# Nanobody mutations at the strand face of a PqqD family protein

An arginine reaching out from a β-strand, close to a patch of valine, isoleucine and methionine side chains, marked the site on this target, a PqqD family protein from Myxococcia. All structures and effects on binding described here were computed, and none was tested by experiment.

Target sequence: MSTETSTQHYRVDPHARFRVMDDEGIFVLQDAGEVLVVNEVGAFIVEQLKAEHSLDEVITSITERYAVDAERARLDASSLVAELLRAGAITRS

Starting nanobody (VHH): QVQLQESGGGLVQAGGSLRLSCAASGSIPANYVLTWYRQAPGKQREWVATMLSGDRIRYASSVEGRFTLSRDNAKNTVYLQMNSLKPEDTAVYYCNLFTVDGDYWGQGTQVTVSS

Predicted structure:
Amino acid sequence: MSTETSTQHYRVDPHARFRVMDDEGIFVLQDAGEVLVVNEVGAFIVEQLKAEHSLDEVITSITERYAVDAERARLDASSLVAELLRAGAITRS
Amino acid sequence: QVQLQESGGGLVQAGGSLRLSCAASGSIPANYVLTWYRQAPGKQREWVATMLSGDRIRYASSVEGRFTLSRDNAKNTVYLQMNSLKPEDTAVYYCNLFTVDGDYWGQGTQVTVSS
Repeated sequence: MSTETSTQHYRVDPHARFRVMDDEGIFVLQDAGEVLVVNEVGAFIVEQLKAEHSLDEVITSITERYAVDAERARLDASSLVAELLRAGAITRS
Repeated sequence: QVQLQESGGGLVQAGGSLRLSCAASGSIPANYVLTWYRQAPGKQREWVATMLSGDRIRYASSVEGRFTLSRDNAKNTVYLQMNSLKPEDTAVYYCNLFTVDGDYWGQGTQVTVSS
């Protein structure tokens, strides 16, 4: 299906809470049977989204911090965003 | 509302053991993160160990292999078993419960390890 728009913004869902712990990110969700854990790069992505950066801006930040190319960063960020949307951890803003 | 009460602290000689308890009361959501922190005089609060719902457990490197988290769901209590204690473990230990409803703290329990 179509790609996420690069200007899209996201935020932590009102029914979720997020905290960074020992370089990983942890979501607690109202209705899930367990918490969601994202790795260091995932936690960085979520923190950038919480700071009101668009997906394009987040992708740029990933390439600058982790020495990966933009194509890989876009794939990983878009995949994570899709998973977090599906889980109810984040919502489009 | 959730309230947390730590207990089990005290004075112990180096090499000894203590078991701390964090007892939770009130309406506890199904998903949560329970974390022990400690703070020694004049130092910043330090992460010690975390229990996620679903039994995923993480330890700070300074305590791994010596400290063990466990829980008793019937009592809504999480335990921190502290073995092979060192003077460097001396601190006030705090439990924190991170939930969808809030971020809750106990008042702390003192652990003093003498040499």

Numbering is sequential along each chain and follows no antibody scheme. In the starting model that arginine, target Arg19, met Asn96, Phe98 and Asp103 of the binder's CDR3. Each trial was built on and compared with the reference, meaning the best design up to that point.

## Trial 1: Y32N, T35K, L52A and D101N

Together, Y32N, T35K, L52A and D101N were expected to reduce affinity sharply, and the starting design remained the reference. The original residues had only grazed the target: binder Tyr32 at Val28 and Val35, Thr35 at Met21, Leu52 at Ile26, Val35 and Val37, and Asp101 at Arg17. The variant could not be placed reliably. Adding charge and removing nonpolar surface beside a hydrophobic patch may have hurt, but no single mutation could be blamed.

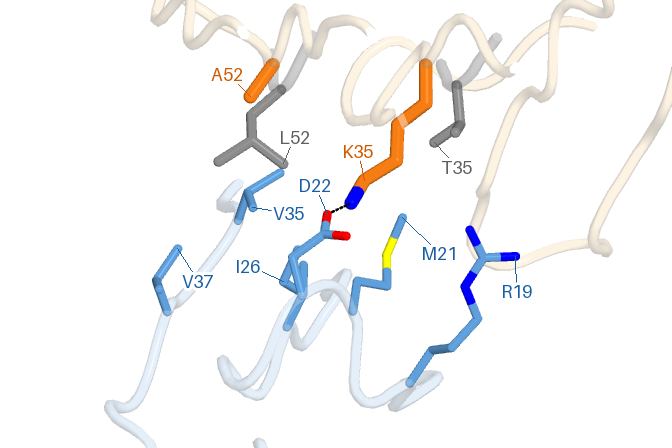
T35K and L52A near target Met21, Ile26, Val35 and Val37, with old side chains in gray, new ones in orange and target residues in blue. Only one of the repeated predictions is pictured each time, with dashes for its possible hydrogen bonds; a bond that most other predictions lack is treated as absent in the text.

## Trial 2: N31V

N31V in CDR1 was expected to enhance affinity, and this variant became the reference. Binder Asn31 had hydrogen-bonded to the backbone of target Leu29, Ala32 and Glu34 and rested against Glu34. Valine gave up those bonds and nestled against target Val28, Gly33 and Glu34, while binder Val100 lost contact with target Leu29. An amide must shed water to form interface hydrogen bonds, so burying a small nonpolar group may have been the better bargain.

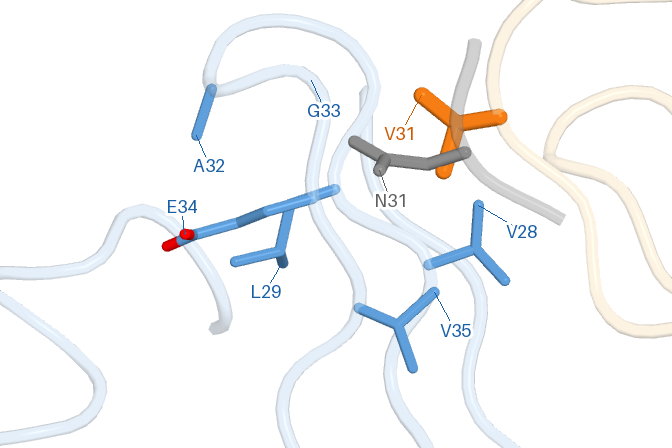
N31V beside target Val28, Leu29, Ala32, Gly33 and Glu34.

## Trial 3: V31Y

At the same position, V31Y was predicted to reduce affinity greatly, so valine stayed. Tyrosine still touched target Gly33 and Glu34 but missed Val28. Its long ring probably could not settle where the compact, branched valine had.

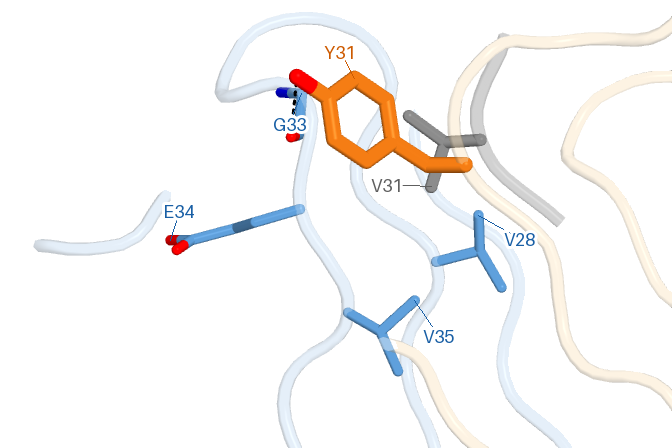
V31Y with target Val28, Gly33, Glu34 and Val35.

## Trial 4: R56K

R56K in CDR2 left expected affinity about the same and was not adopted. Binder Arg56 had donated a hydrogen bond to the backbone of target Val35, whereas lysine found no lasting partner. That bond apparently contributed little, at least when the positive charge was preserved.

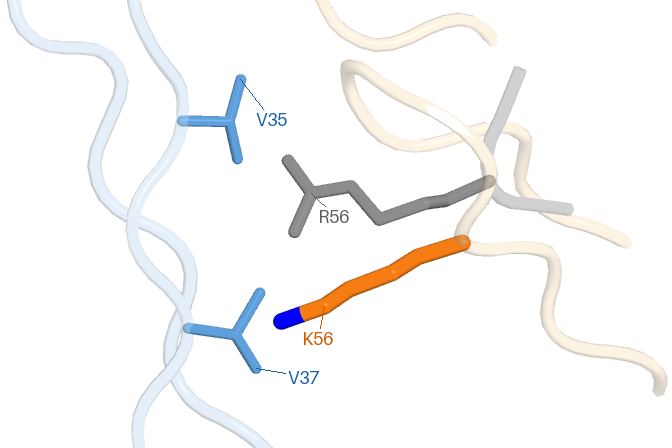
R56K near target Val35 and Val37.

## Trial 5: R58Q

The CDR2 mutation R58Q was expected to reduce affinity substantially, and the reference stood. Binder Arg58 had formed a salt bridge with target Glu24. Glutamine reached the same carboxylate with a neutral hydrogen bond, which suggested that hydrogen bonding alone could not replace the pairing of opposite charges.

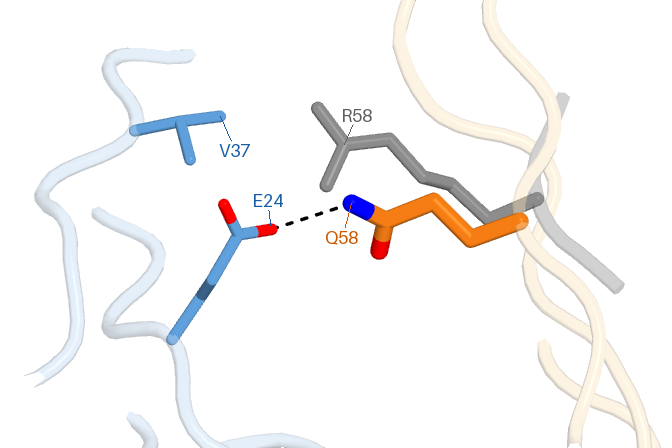
R58Q alongside target Glu24 and Val37.

## Trial 6: R58V

For R58V, the prediction was a large reduction in affinity, and arginine was retained. The salt bridge to target Glu24 disappeared, and valine made no persistent contact in its place. A short hydrocarbon side chain presumably had neither the reach nor the charge to engage the glutamate.

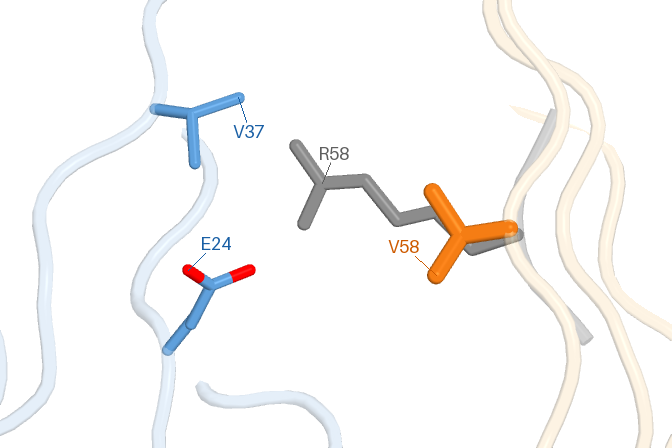
R58V with target Glu24 and Val37.

## Trial 7: V100D

V100D in CDR3 was expected to reduce affinity severely and was dropped. Binder Val100 had lain against target Val28 and Gln30, while aspartate kept only Gln30. Elsewhere, binder Val33 gained contacts with target Met21 and Ile26, and binder Trp47 and Thr50 lost theirs with Met21. A carboxylate is costly to strip of water, and it probably suited the nonpolar surroundings of Val28 poorly.

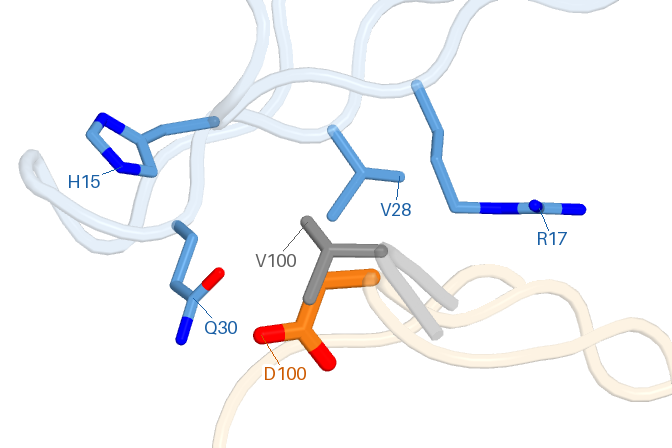
V100D among target His15, Arg17, Val28 and Gln30.

## Trial 8: F98W

Enlarging a CDR3 ring with F98W was expected to enhance affinity, and the mutation was carried forward. Binder Phe98 had sat against target Arg17, Phe18, Arg19 and Val28. Tryptophan kept these neighbors and also reached Ile26. The broader indole plausibly covered more of the hydrophobic patch while still suiting the arginines, which often lie along aromatic rings. This seemed to outweigh two losses: the contact of binder Trp47 with target Met21, and the hydrogen bond from binder Asn96 to target Arg19.

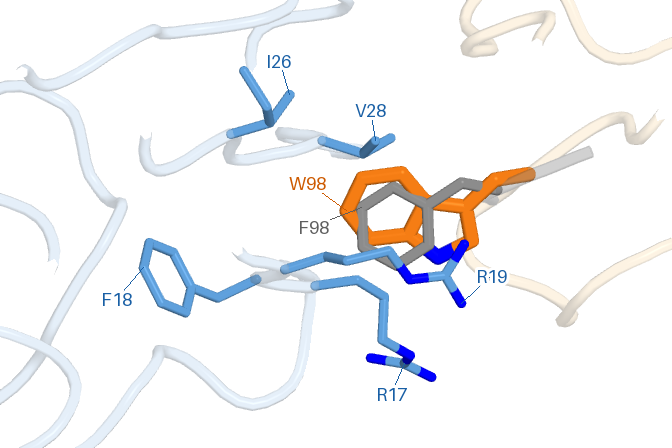
F98W with target Arg17, Phe18, Arg19, Ile26 and Val28.

## Trial 9: V31I, R58L, N96D and D103Q

Combining V31I, R58L, N96D and D103Q was predicted to reduce affinity heavily, so none was kept. In the reference, binder Val31 touched target Val28, Gly33 and Glu34, and binder Asn96 brushed target Arg19. Binder Arg58 and Asp103 formed salt bridges with target Glu24 and Arg19, respectively. No dependable binding pose emerged for the variant. Neutralizing both bridging residues was a likely cause, although the individual effects were not separated.

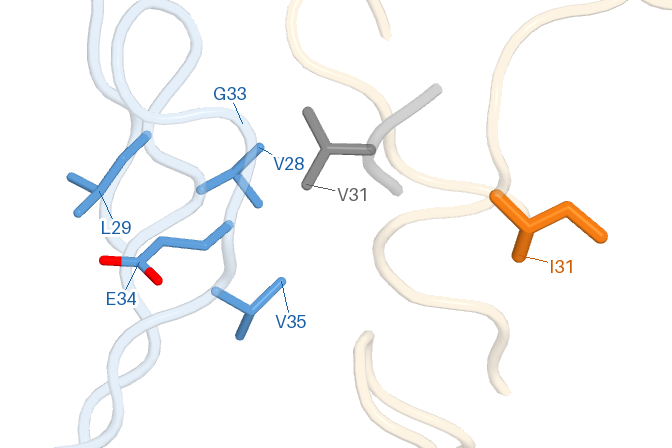
V31I near target Val28, Gly33 and Glu34, with the variant laid onto the earlier design's pose.

## Trial 10: V31I, S53N, R56Q and W98F

The set V31I, S53N, R56Q and W98F was expected to reduce affinity, leaving the reference in place. Binder Ile31 kept valine's partners, and Asn53 touched target Val35 where serine had made no stable contact. Binder Gln56 lost arginine's bond to the Val35 backbone and only skimmed target Val37. Binder Phe98 gave up target Ile26, while binder Asn96 regained its bond to Arg19 and Val100 stopped packing against Arg17. Undoing F98W could account for the decline, given trial 8, but the other mutations may have contributed.

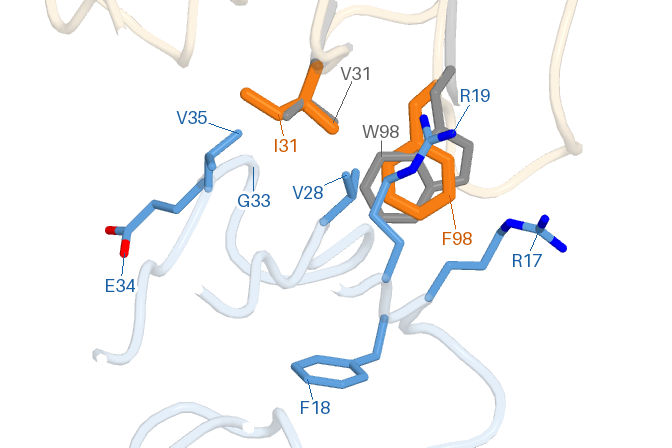
W98F and V31I with target Arg17, Phe18, Arg19, Val28, Gly33 and Glu34.

## Trial 11: R58Y

R58Y brought a steep reduction in expected affinity and was discarded. Tyrosine removed the charge that had paired with target Glu24, and the modeled complex was too uncertain for new contacts to be assigned. As with glutamine and valine, the result pointed to a need for positive charge here.

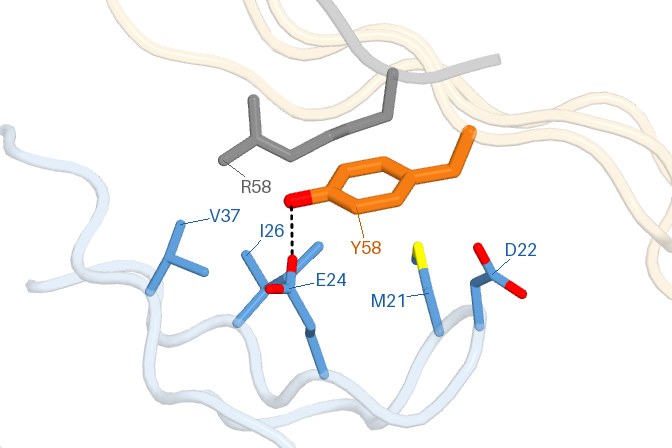
R58Y near target Met21, Asp22, Glu24, Ile26 and Val37.

## Trial 12: D55T, I57F, T99S and G102I

D55T, I57F, T99S and G102I were jointly expected to enhance affinity, and all four entered the reference. Binder positions 55 and 57 in CDR2 had no sustained target contact before or after. In CDR3, Thr99 had only brushed target Arg17 and Gly102 had lacked a steady partner, whereas Ser99 and Ile102 each made a backbone hydrogen bond with Arg17.

Neighboring contacts shifted too. Binder Trp98 exchanged target Phe18 for Met21, and binder Val100 traded its packing and backbone bond with Arg17 for contact with target His15 and Ala16. The loop may have settled more favorably along the target strand, though no one mutation could be credited.

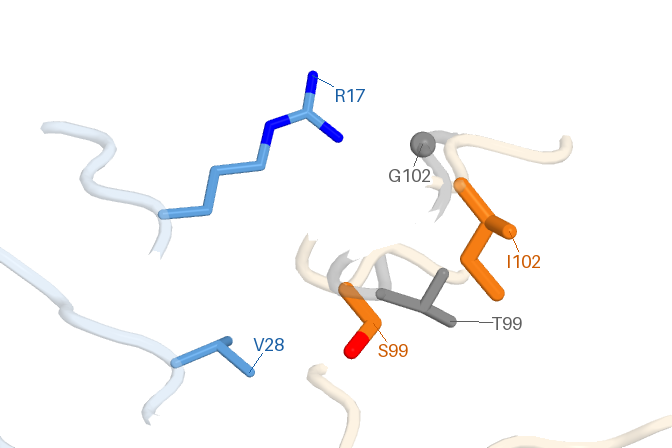
T99S and G102I beside target Arg17 and Val28.

## Trial 13: V31N, W98F, S99T and I102G

Restoring starting residues with V31N, W98F, S99T and I102G was expected to reduce affinity, and the reference held. Binder Asn31 replaced valine's packing with hydrogen bonds to the backbone of target Leu29 and Ala32. Binder Phe98 recovered target Phe18 but lost Met21 and Ile26, and binder positions 99 and 102 lost their backbone bonds with Arg17.

Binder Val100 returned from target His15 and Ala16 to Val28 and its backbone bond with Arg17, while binder Arg56 gained a salt bridge with target Glu34. These gains apparently did not compensate. Because the variant still carried D55T and I57F, those two alone did not match the reference.

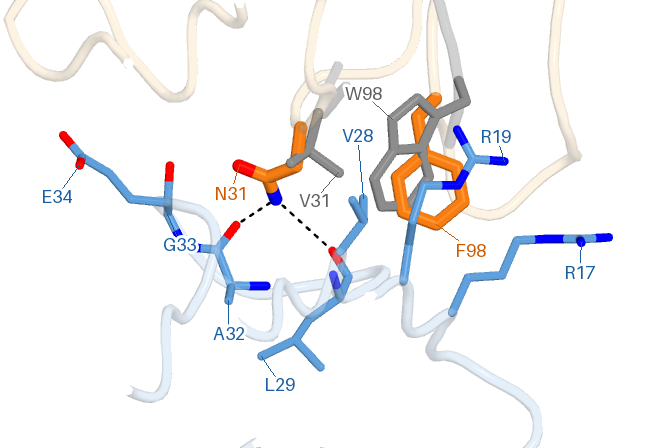
W98F and V31N with target Arg17, Arg19, Val28, Leu29, Ala32 and Glu34.

## Trial 14: V100W

V100W was predicted to reduce affinity strongly, so valine remained. Binder Val100 had touched target His15, Ala16 and Gln30, but tryptophan retained only Gln30. Binder Val31 also lost target Val28, and binder Ile102 lost its backbone bond with Arg17. The bulky ring may have displaced both loops. Taken with V100D, this suggested that the position needed to be both small and nonpolar.

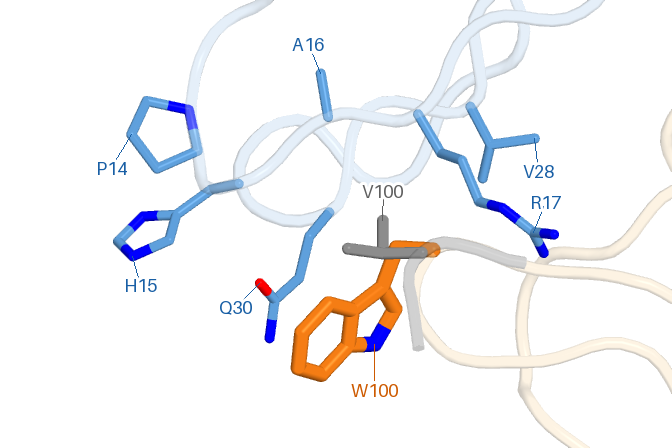
V100W among target Pro14, His15, Ala16, Arg17, Val28 and Gln30.

## Trial 15: T35N, L52Y, R56Q and R58H

As a group, T35N, L52Y, R56Q and R58H were expected to reduce affinity and were set aside. Binder Asn35 touched target Met21 as threonine had, while binder Tyr52 kept leucine's contact with target Val35 but swapped Ile26 for Val37. Binder Gln56 lost the bond to the backbone of target Val35, and binder Val33 also lost contact with that residue. Binder His58 merely grazed target Glu24. The missing salt bridge was a plausible cause, though this trial did not isolate it.

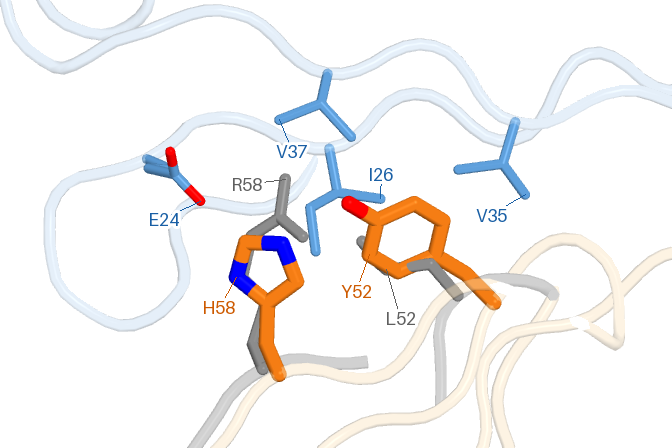
L52Y and R58H near target Glu24, Ile26, Val35 and Val37.

## Trial 16: I102D

With I102D, expected affinity was essentially unchanged, and the reference kept isoleucine. Both residues made a backbone hydrogen bond with target Arg17. A bond made through the main chain can survive a change of side chain, which may explain why such different residues fared alike.

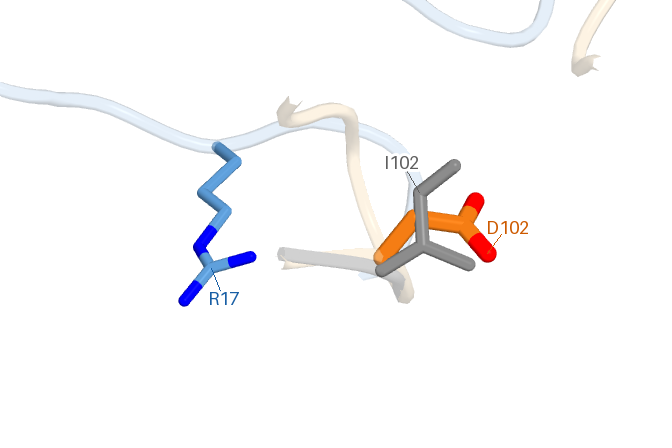
I102D beside target Arg17.

## Trial 17: N96Q

N96Q made no appreciable difference to predicted affinity and was not carried forward. Asparagine and glutamine each touched target Arg19 only lightly, so lengthening the side chain by one carbon apparently added nothing useful.

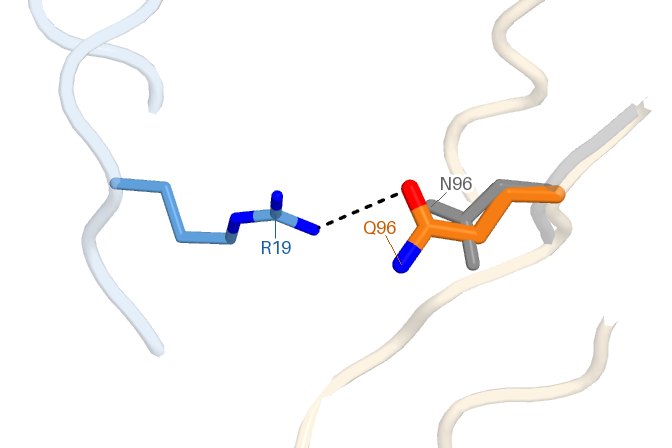
N96Q beside target Arg19.

## Final design: N31V, D55T, I57F, F98W, T99S and G102I

The best design overall was the reference established in trial 12. It was expected to enhance affinity greatly over the starting nanobody, and its interface was modeled with confidence.

Final sequence: QVQLQESGGGLVQAGGSLRLSCAASGSIPAVYVLTWYRQAPGKQREWVATMLSGTRFRYASSVEGRFTLSRDNAKNTVYLQMNSLKPEDTAVYYCNLWSVDIDYWGQGTQVTVSS

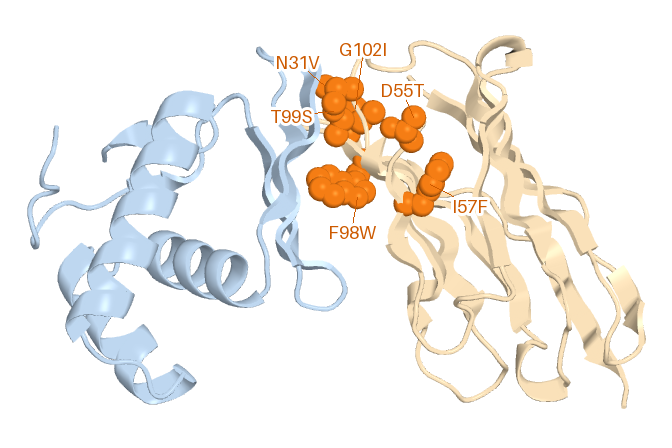
The whole final complex, with the target in pale blue, the binder in pale orange and the side chains that differ from the start as orange spheres.

## What the predictions favored

In the binder's CDR3, the predictions favored a broad aromatic side chain at position 98, where tryptophan spanned target Arg17, Arg19, Met21, Ile26 and Val28. Compact nonpolar residues suited binder positions 31 and 100, with one valine against target Val28, Gly33 and Glu34 and the other against His15, Ala16 and Gln30. Binder position 58 called for arginine, paired with target Glu24.

The best model also held target Arg17 through backbone bonds from binder positions 99 and 102, and target Arg19 through a salt bridge from binder Asp103, although these contributions were never isolated. Binder positions 56, 96 and 102 tolerated the single mutations tried. The changes to avoid, judging by predicted affinity, were an uncharged residue at binder position 58, a bulky ring at 31 or 100, and a carboxylate at 100.